Side-chain replacements in an antibody Fv against a Fur family regulator

The target, a Fur family transcriptional regulator from Klebsiella pneumoniae: MIESKKIRISPLRERVYNFVSHAKEKGPSAYQILELMKKYNPNAKPATVYRSLDYLQQAGIIVKIECCSKFIKKNNLSSDV

The starting Fv: VH: QVQLQQSGAELSKPGASVKMSCKASGYTSTNYLMHWIKQRPGQGLEWIGYIYPEDGHTEYNQNFKDKATLTADKSSSTAYMELSSLTSEDSAVYYCARDSDAIDYWGQGTTLTVSS VL: DIQLTQSPSSLAVSAGDNVTMSCKSSQSVYDSEEGHDFLAWYQQKPGQSPKLLIYWADTRFSGVPDRFTGSGSGTDFTLTISRVQVEDLAIYYCHQSDDLSTFGGGTKLEIK

Folding the sequences together gives this model.
């Protein structure tokens, strides 16, 4: 097994990432992610969603589009080969 | 480095309101929750609530819902707390603090004195 | 409401001693979706703001000496300070954030 420093994403963080990564075009806002989370778990806590977005941004996996307060996966911004 | 600079000490009368500030630097403040915590002289820490500055979402301790109002100004990286209908029980040090995986950095505190 | 009960409320020890203090929660603070116990420990020295020592029950915050150790799970948690030093004089608070946030009442550590 190859382990990297960026390795362990909790089930909750993975679910937040999946919402962001499967969005087309603009990506979701934090509010939209919370509403989606509540559909899977009505007891979803706002703080856990916000902490997940914080983690994913710090890890460089998603970025925030400042004009719209939306989140997209990082490779949607890159034209890297 | 992360720094939270809080506004200066306040002296107020019963029944008044006060608004204190917490200016964030050294990180992108809209990416993190900001908590507010009360500590009366010689007493423990009491959580007031948090705000997510990006969208203005707040959550409050039930005991503070009619006492505290949290707001944030994204352009100045500054969070605010307003306390209303002051009584002597509101005399305390008030901290702002950043949440990452836990509350990791605290401001220096703002001392509020409510005197008759 | 999740209540945190800390014990003892105070203790006094000699420099070089090992000390242990307890934090018990009224409900589990484990979140299976996050895979962590949302229990943290803070140190507040006289006249200072609190500082984070431990989060997720047992993870030391950056720059915290190895002599601070967190342990426990679910509802029962322990902070251990090995070879206590004079500068460890402080009040220690536990904190949960699995639900709305709560602090324990604190344990005051004095050094003889």
């Amino acid at each position: 097994m190859i382990e990297s420093k960026k390795i362990r994403i909790s089930p909750l963080r993975e679910r937040v990432y999946n919402f962001v990564s499967h969005a087309k075009e603009k990506g979701p806002s934090a509010y939209q992610i919370l509403e989606l989370m509540k559909k899977y778990n009505p007891n979803a806590k706002p703080a856990t969603v916000y902490r997940s977005l914080d983690y994913l941004q710090q890890a460089g996996i998603i970025v925030k589009i400042e004009c719209c307060s939306k989140f997209i996966k990082k490779n949607n911004l890159s034209s890297d080969v | 480095q992360v720094q939270l600079q809080q506004s200066g000490a306040e002296l107020s009368k019963p029944g008044a309101s006060v608004k204190m500030s917490c200016k964030a630097s050294g990180y992108t403040s809209t990416n993190y929750l900001m908590h507010w915590i009360k500590q009366r002289p010689g007493q423990g820490l009491e959580w007031i609530g948090y705000i997510y500055p990006e969208d203005g979402h707040t959550e409050y301790n039930q005991n503070f819902k009619d006492k505290a109002t949290l707001t944030a100004d994204k352009s100045s990286s500054t969070a605010y707390m307003e306390l209303s209908s002051l009584t002597s029980e509101d005399s305390a040090v008030y901290y702002c603090a950043r949440d990452s995986d836990a509350i990791d950095y605290w401001g220096q505190g703002t001392t509020l004195t409510v005197s008759s | 409401d999740i209540q945190l009960t800390q014990s003892p409320s105070s203790l006094a020890v000699s420099a070089g001693d090992n000390v242990t203090m307890s934090c018990k929660s009224s409900q589990s603070v484990y979140d299976s979706e996050e895979g962590h116990d949302f229990l943290a420990w803070y140190q507040q020295k006289p006249g200072q703001s609190p500082k984070l020592l431990i989060y997720w029950a047992d993870t030391r915050f950056s720059g915290v000496p190895d002599r601070f150790t967190g342990s426990g799970s679910g509802t029962d948690f322990t902070l251990t300070i090995s070879r206590v030093q004079v500068e460890d004089l402080a009040i220690y608070y536990c904190h949960q954030s699995d639900d709305l946030s709560t602090f324990g009442g604190g344990t005051k550590l004095e050094i003889k």

The site was largely helical. Target Ala47 and Tyr50 offered a packing surface among charged residues, including Arg13, Arg15, Lys45, Arg51, Asp54 and Lys64. Antibody residues are marked VH or VL and numbered sequentially along each chain. All structures and changes in binding were computed predictions, and none was checked by experiment.

The first mutant put tryptophan in place of VH His57, which lay against target Pro46 and Tyr50. It scored below the starting Fv, which remained the baseline, the best design so far. The indole kept both contacts and reached target Tyr31 and Leu34, so the contacts did not explain the decline.

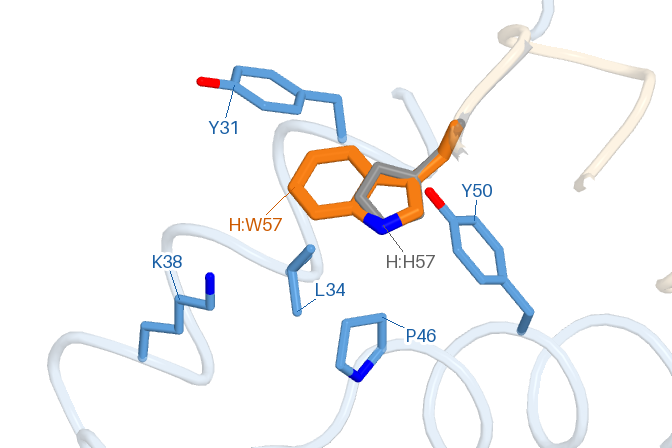
Tryptophan in place of VH His57 near target Tyr31, Leu34, Pro46 and Tyr50, with the old side chain gray, the new one orange and target residues blue. Throughout, dashed lines are the polar contacts of just the one model drawn; some don't hold up in repeat predictions, and the text doesn't count them.

Glutamine was next tried in place of VH Asp99, which formed a salt bridge with target Arg51. This mutant was far inferior by the score. It could not be placed reliably on the target, probably because a neutral amide cannot balance arginine's charge.

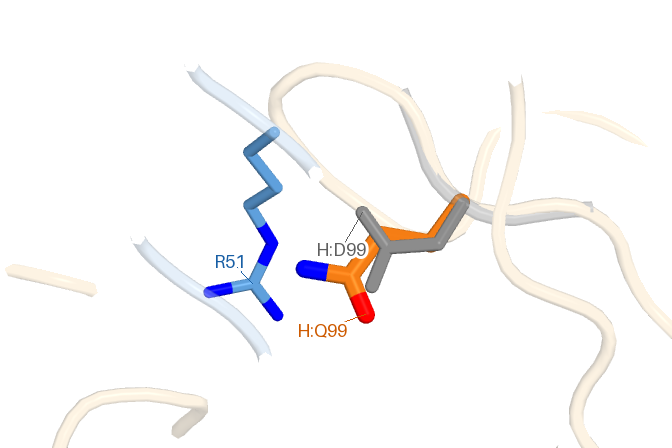
Glutamine in place of VH Asp99, overlaid on the baseline pose beside target Arg51.

Three VH replacements came together: asparagine in place of Thr28, which had no steady contact; isoleucine in place of Leu33, which touched target Ala47 and Tyr50; and aspartate in place of Glu54, which bonded to target Lys64 and Ser69 but sat near target Glu66. The mutant scored above the baseline and replaced it. VH Asn28 gained a hydrogen bond to target Glu66, and VH Ile33 preserved the packing. The shorter VH Asp54 kept its salt bridge and hydrogen bond without crowding target Glu66. Reduced repulsion and the added bond may both have helped, but no replacement was tested alone.

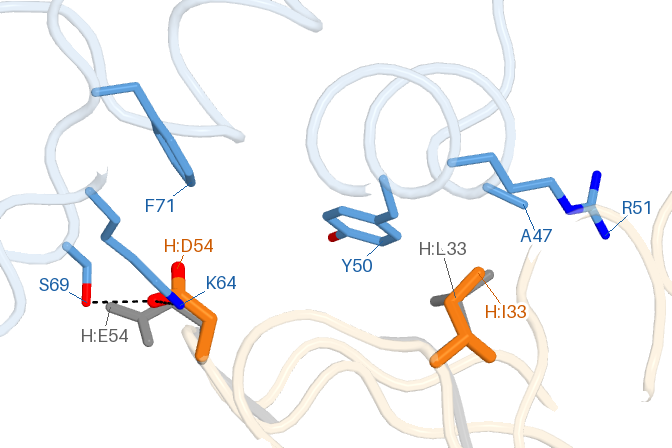
Aspartate in place of VH Glu54 and isoleucine in place of VH Leu33, with target Ala47, Tyr50, Lys64 and Ser69.

Phenylalanine then went in place of VH Ile33, against target Ala47 and Tyr50. It scored far below the new baseline. No dependable complex emerged, suggesting that the ring was too bulky for this space.

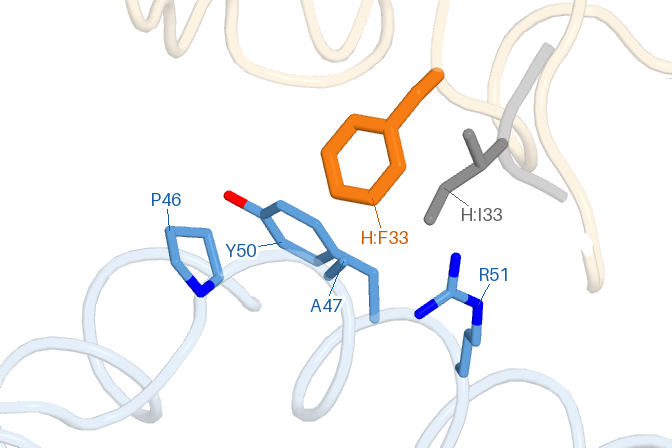
Phenylalanine in place of VH Ile33, near target Ala47 and Tyr50.

Another mutant carried tyrosine in place of VH Asp54, the partner of target Lys64 and Ser69. By the score it was much inferior. Its position was uncertain, plausibly because a large neutral ring could not sustain the salt bridge.

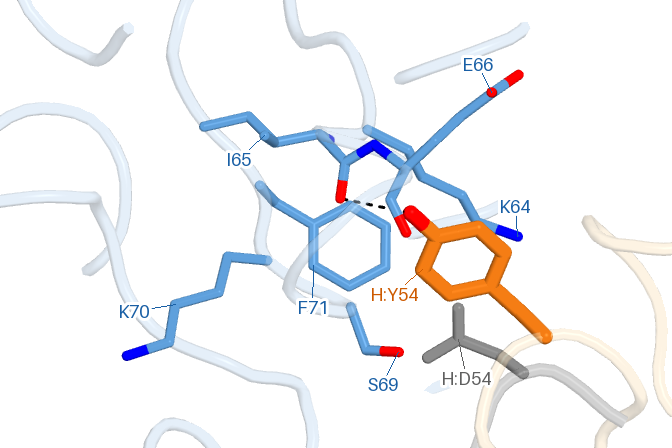
Tyrosine in place of VH Asp54, near target Lys64, Glu66 and Ser69.

Serine in place of VH Asn31 was combined with tyrosine in place of VH Asp99 and threonine in place of VH Ser100. The old residues had bonded, respectively, to target Gln57 and Lys64, to Arg51, and to Asp54. The combination scored far below the baseline and had no trustworthy pose. Losing the salt bridge was a likely cause, though the effects could not be separated.

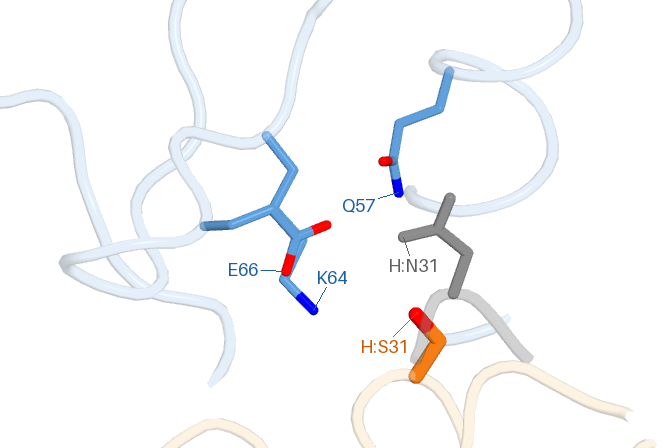
Serine in place of VH Asn31, with target Gln57, Lys64 and Glu66.

Glutamine was put in place of VL Ser97, which made a backbone hydrogen bond to target Arg51. The mutant scored about level with the baseline and was not kept. Glutamine rested against that arginine instead, while VH Thr30 gained a hydrogen bond to target Glu66, apparently an even trade.

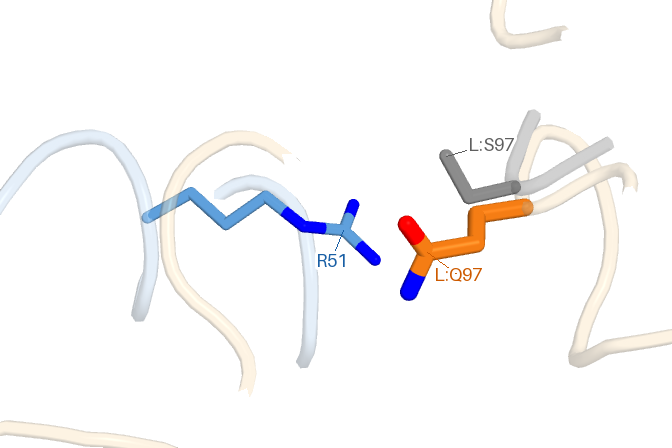
Glutamine in place of VL Ser97, beside target Arg51.

Tryptophan in place of VH Ile33 again altered the residue facing target Ala47 and Tyr50. The result was far inferior by the score. As with phenylalanine, the Fv found no clear placement, consistent with limited room.

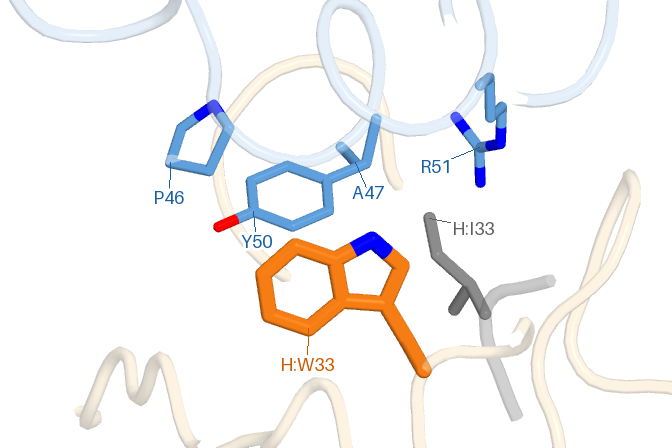
Tryptophan in place of VH Ile33, near target Pro46, Ala47, Tyr50 and Arg51.

The next mutant had valine in place of VH Ile33, beside target Ala47 and Tyr50; glutamate in place of VH Asp99, paired with target Arg51; and valine in place of VL Phe38, which only grazed that arginine. It scored far below the baseline, and its pose was unresolved. Glutamate kept the charge, so its extra length may have hurt, as may reduced packing by either valine.

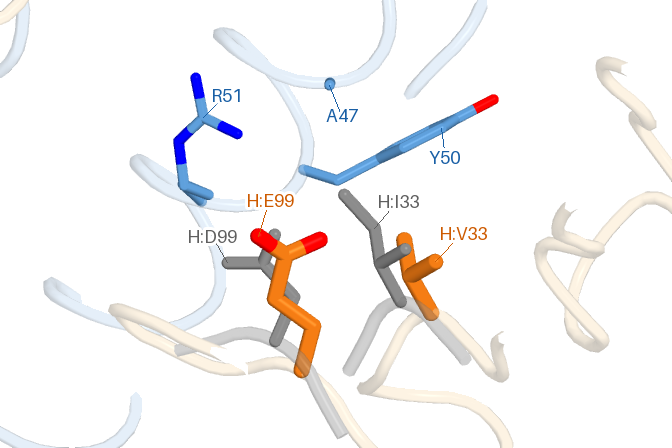
Valine in place of VH Ile33 and glutamate in place of VH Asp99, with target Ala47, Tyr50 and Arg51.

Histidine in place of VH Asn28, tyrosine in place of VH Ser100 and alanine in place of VL Glu33 followed. The first two positions had hydrogen-bonded to target Glu66 and Asp54, respectively, and the third had held target Leu12 and Arg15. This set proved much inferior by the score. VH Tyr100 lay against target Asp54, Tyr55 and Gln58 and bonded to the glutamine, while VL Ala33 still held target Leu12. However, the hydrogen bonds to target Glu66, Asp54 and Ser10 from VH 28, VH 100 and VL Glu34 disappeared, along with the salt bridge to target Arg15. Those losses probably outweighed the added packing.

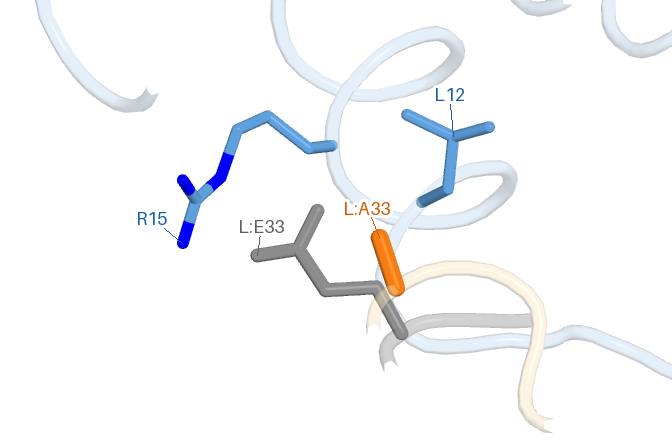
Alanine in place of VL Glu33, with target Leu12 and Arg15.

Three acids were then changed: glutamate in place of VH Asp54, which engaged target Lys64 and Ser69; asparagine in place of VH Asp99, opposite target Arg51; and serine in place of VL Asp99, which touched target Lys45. The mutant scored far below the baseline, with no reliable binding geometry. The starting Fv had accommodated VH Glu54, making the two lost charges the likelier culprits.

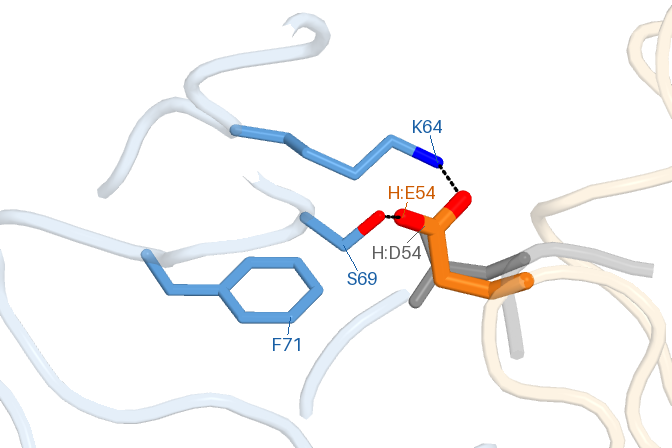
Glutamate in place of VH Asp54, near target Lys64, Ser69 and Phe71.

Tyrosine in place of VH Asp99, the partner of target Arg51, was also tested alone. It was far inferior by the score and left the pose uncertain. This replacement could therefore have been enough to spoil the earlier combination containing it.

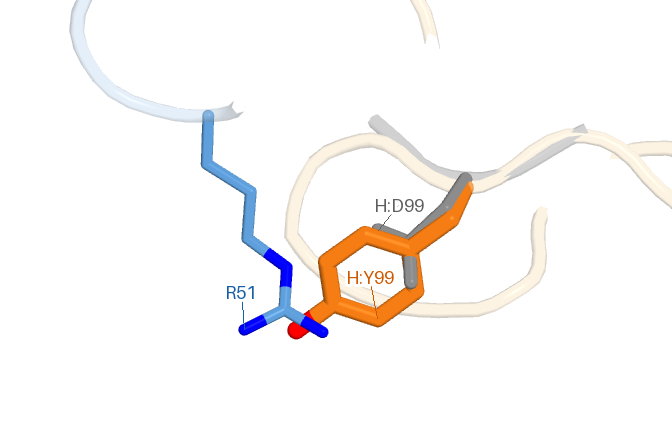
Tyrosine in place of VH Asp99, overlaid on the baseline pose beside target Arg51.

Isoleucine went in place of VH Asp55, which hydrogen-bonded to target Tyr50. Superior by the score, this mutant became the baseline. Isoleucine nestled against target Ala30, Tyr31 and Tyr50, and VH His57 took over the hydrogen bond, although VL Asp99 lost its packing against target Lys45. A hydrocarbon side chain probably suited this largely nonpolar patch better than a carboxylate.

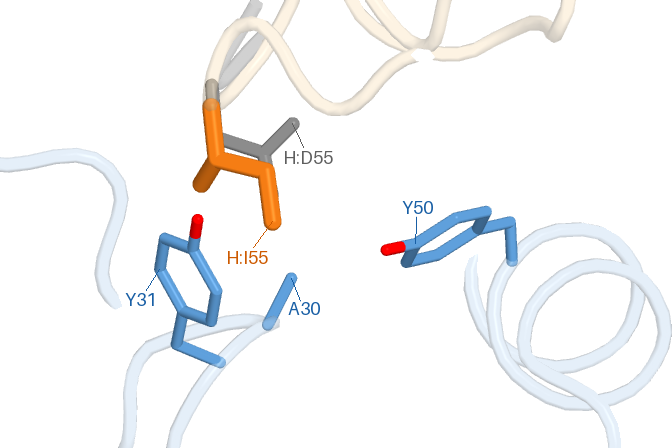
Isoleucine in place of VH Asp55, with target Ala30, Tyr31 and Tyr50.

Serine was tried in place of VH Tyr32, which lay against target Asp54 and hydrogen-bonded to it and to target Gln58. It scored above the baseline and was carried forward. Serine kept the bond to target Asp54, VH Ser100 picked up target Gln58, and VH Tyr50 settled against target Ala47. The backbone hydrogen bond of VL Asp98 moved from target Lys45 to Arg51, while VH Asp54 lost target Ser69. The smaller residue may have let the loops seat more comfortably.

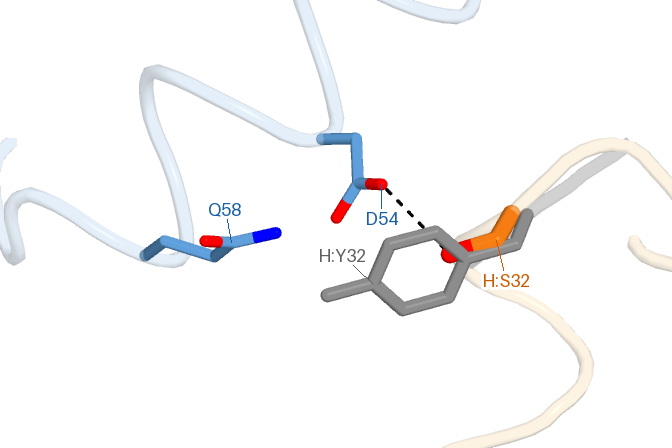
Serine in place of VH Tyr32, with target Asp54 and Gln58.

Leucine was put in place of VH Asp99, still paired with target Arg51. The mutant scored far below the baseline. No convincing complex formed in the prediction, presumably because leucine offered the arginine neither charge nor hydrogen bonds.

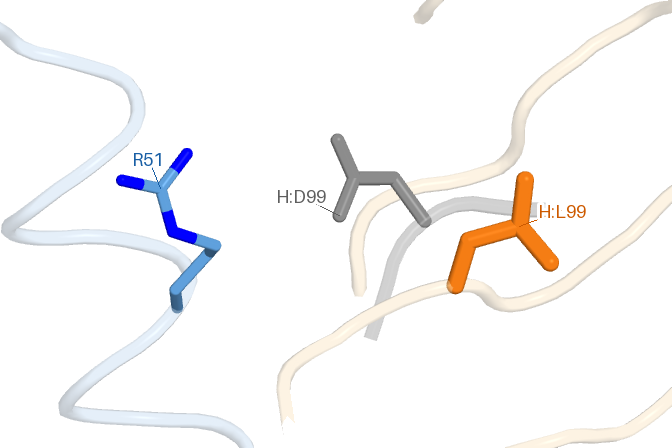
Leucine in place of VH Asp99, beside target Arg51.

Histidine in place of VH Tyr50 changed a ring resting on target Ala47. By the score, this was far inferior. Histidine made no lasting contact, VH Ile55 lost target Ala30 and Tyr31, and VH Ser100 lost target Gln58. Hydrogen bonds to target Ser69 and Lys45 returned, suggesting that the Fv had shifted without the larger ring's support.

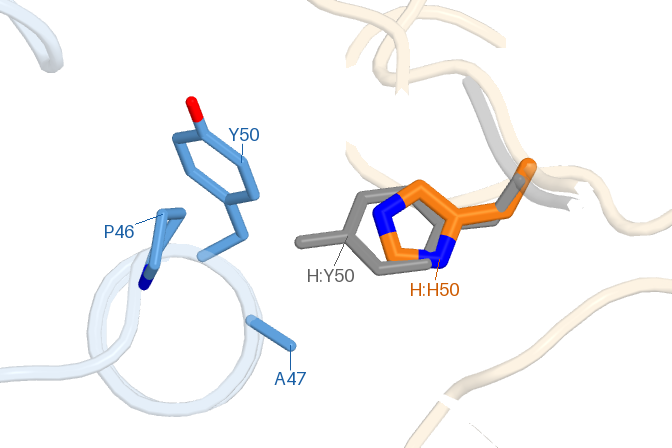
Histidine in place of VH Tyr50, near target Pro46, Ala47 and Tyr50.

The best design carried VH Asn28, Ser32, Ile33, Asp54 and Ile55, left VL unchanged, and scored far above the start, with a confidently predicted interface.

Its sequence: VH: QVQLQQSGAELSKPGASVKMSCKASGYNSTNSIMHWIKQRPGQGLEWIGYIYPDIGHTEYNQNFKDKATLTADKSSSTAYMELSSLTSEDSAVYYCARDSDAIDYWGQGTTLTVSS VL: DIQLTQSPSSLAVSAGDNVTMSCKSSQSVYDSEEGHDFLAWYQQKPGQSPKLLIYWADTRFSGVPDRFTGSGSGTDFTLTISRVQVEDLAIYYCHQSDDLSTFGGGTKLEIK

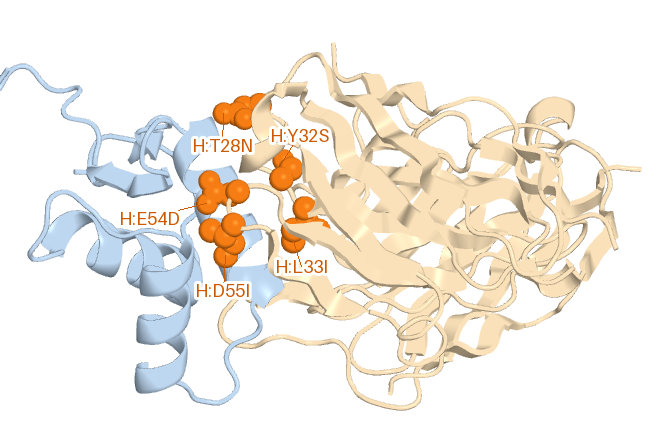
The final complex, with the target pale blue, the Fv pale orange and the replaced side chains as orange spheres.

The predictions favored acids facing the target's basic residues, above all VH Asp99 at target Arg51 and VH Asp54 at target Lys64. VH Asp101 and VL Glu33, Glu34 and Asp98 supplied further salt bridges to target Arg13, Arg15 and Lys45. Around target Ala47 and Tyr50, they favored fitted packing from isoleucine at VH 33 and 55 and tyrosine at VH 50. Small polar residues suited VH 32 and 100 near target Asp54, and possibly VH 28 near target Glu66. They argued against removing the key acids, putting aromatic rings at VH 33, enlarging VH His57 to tryptophan, or shrinking VH Tyr50 to histidine.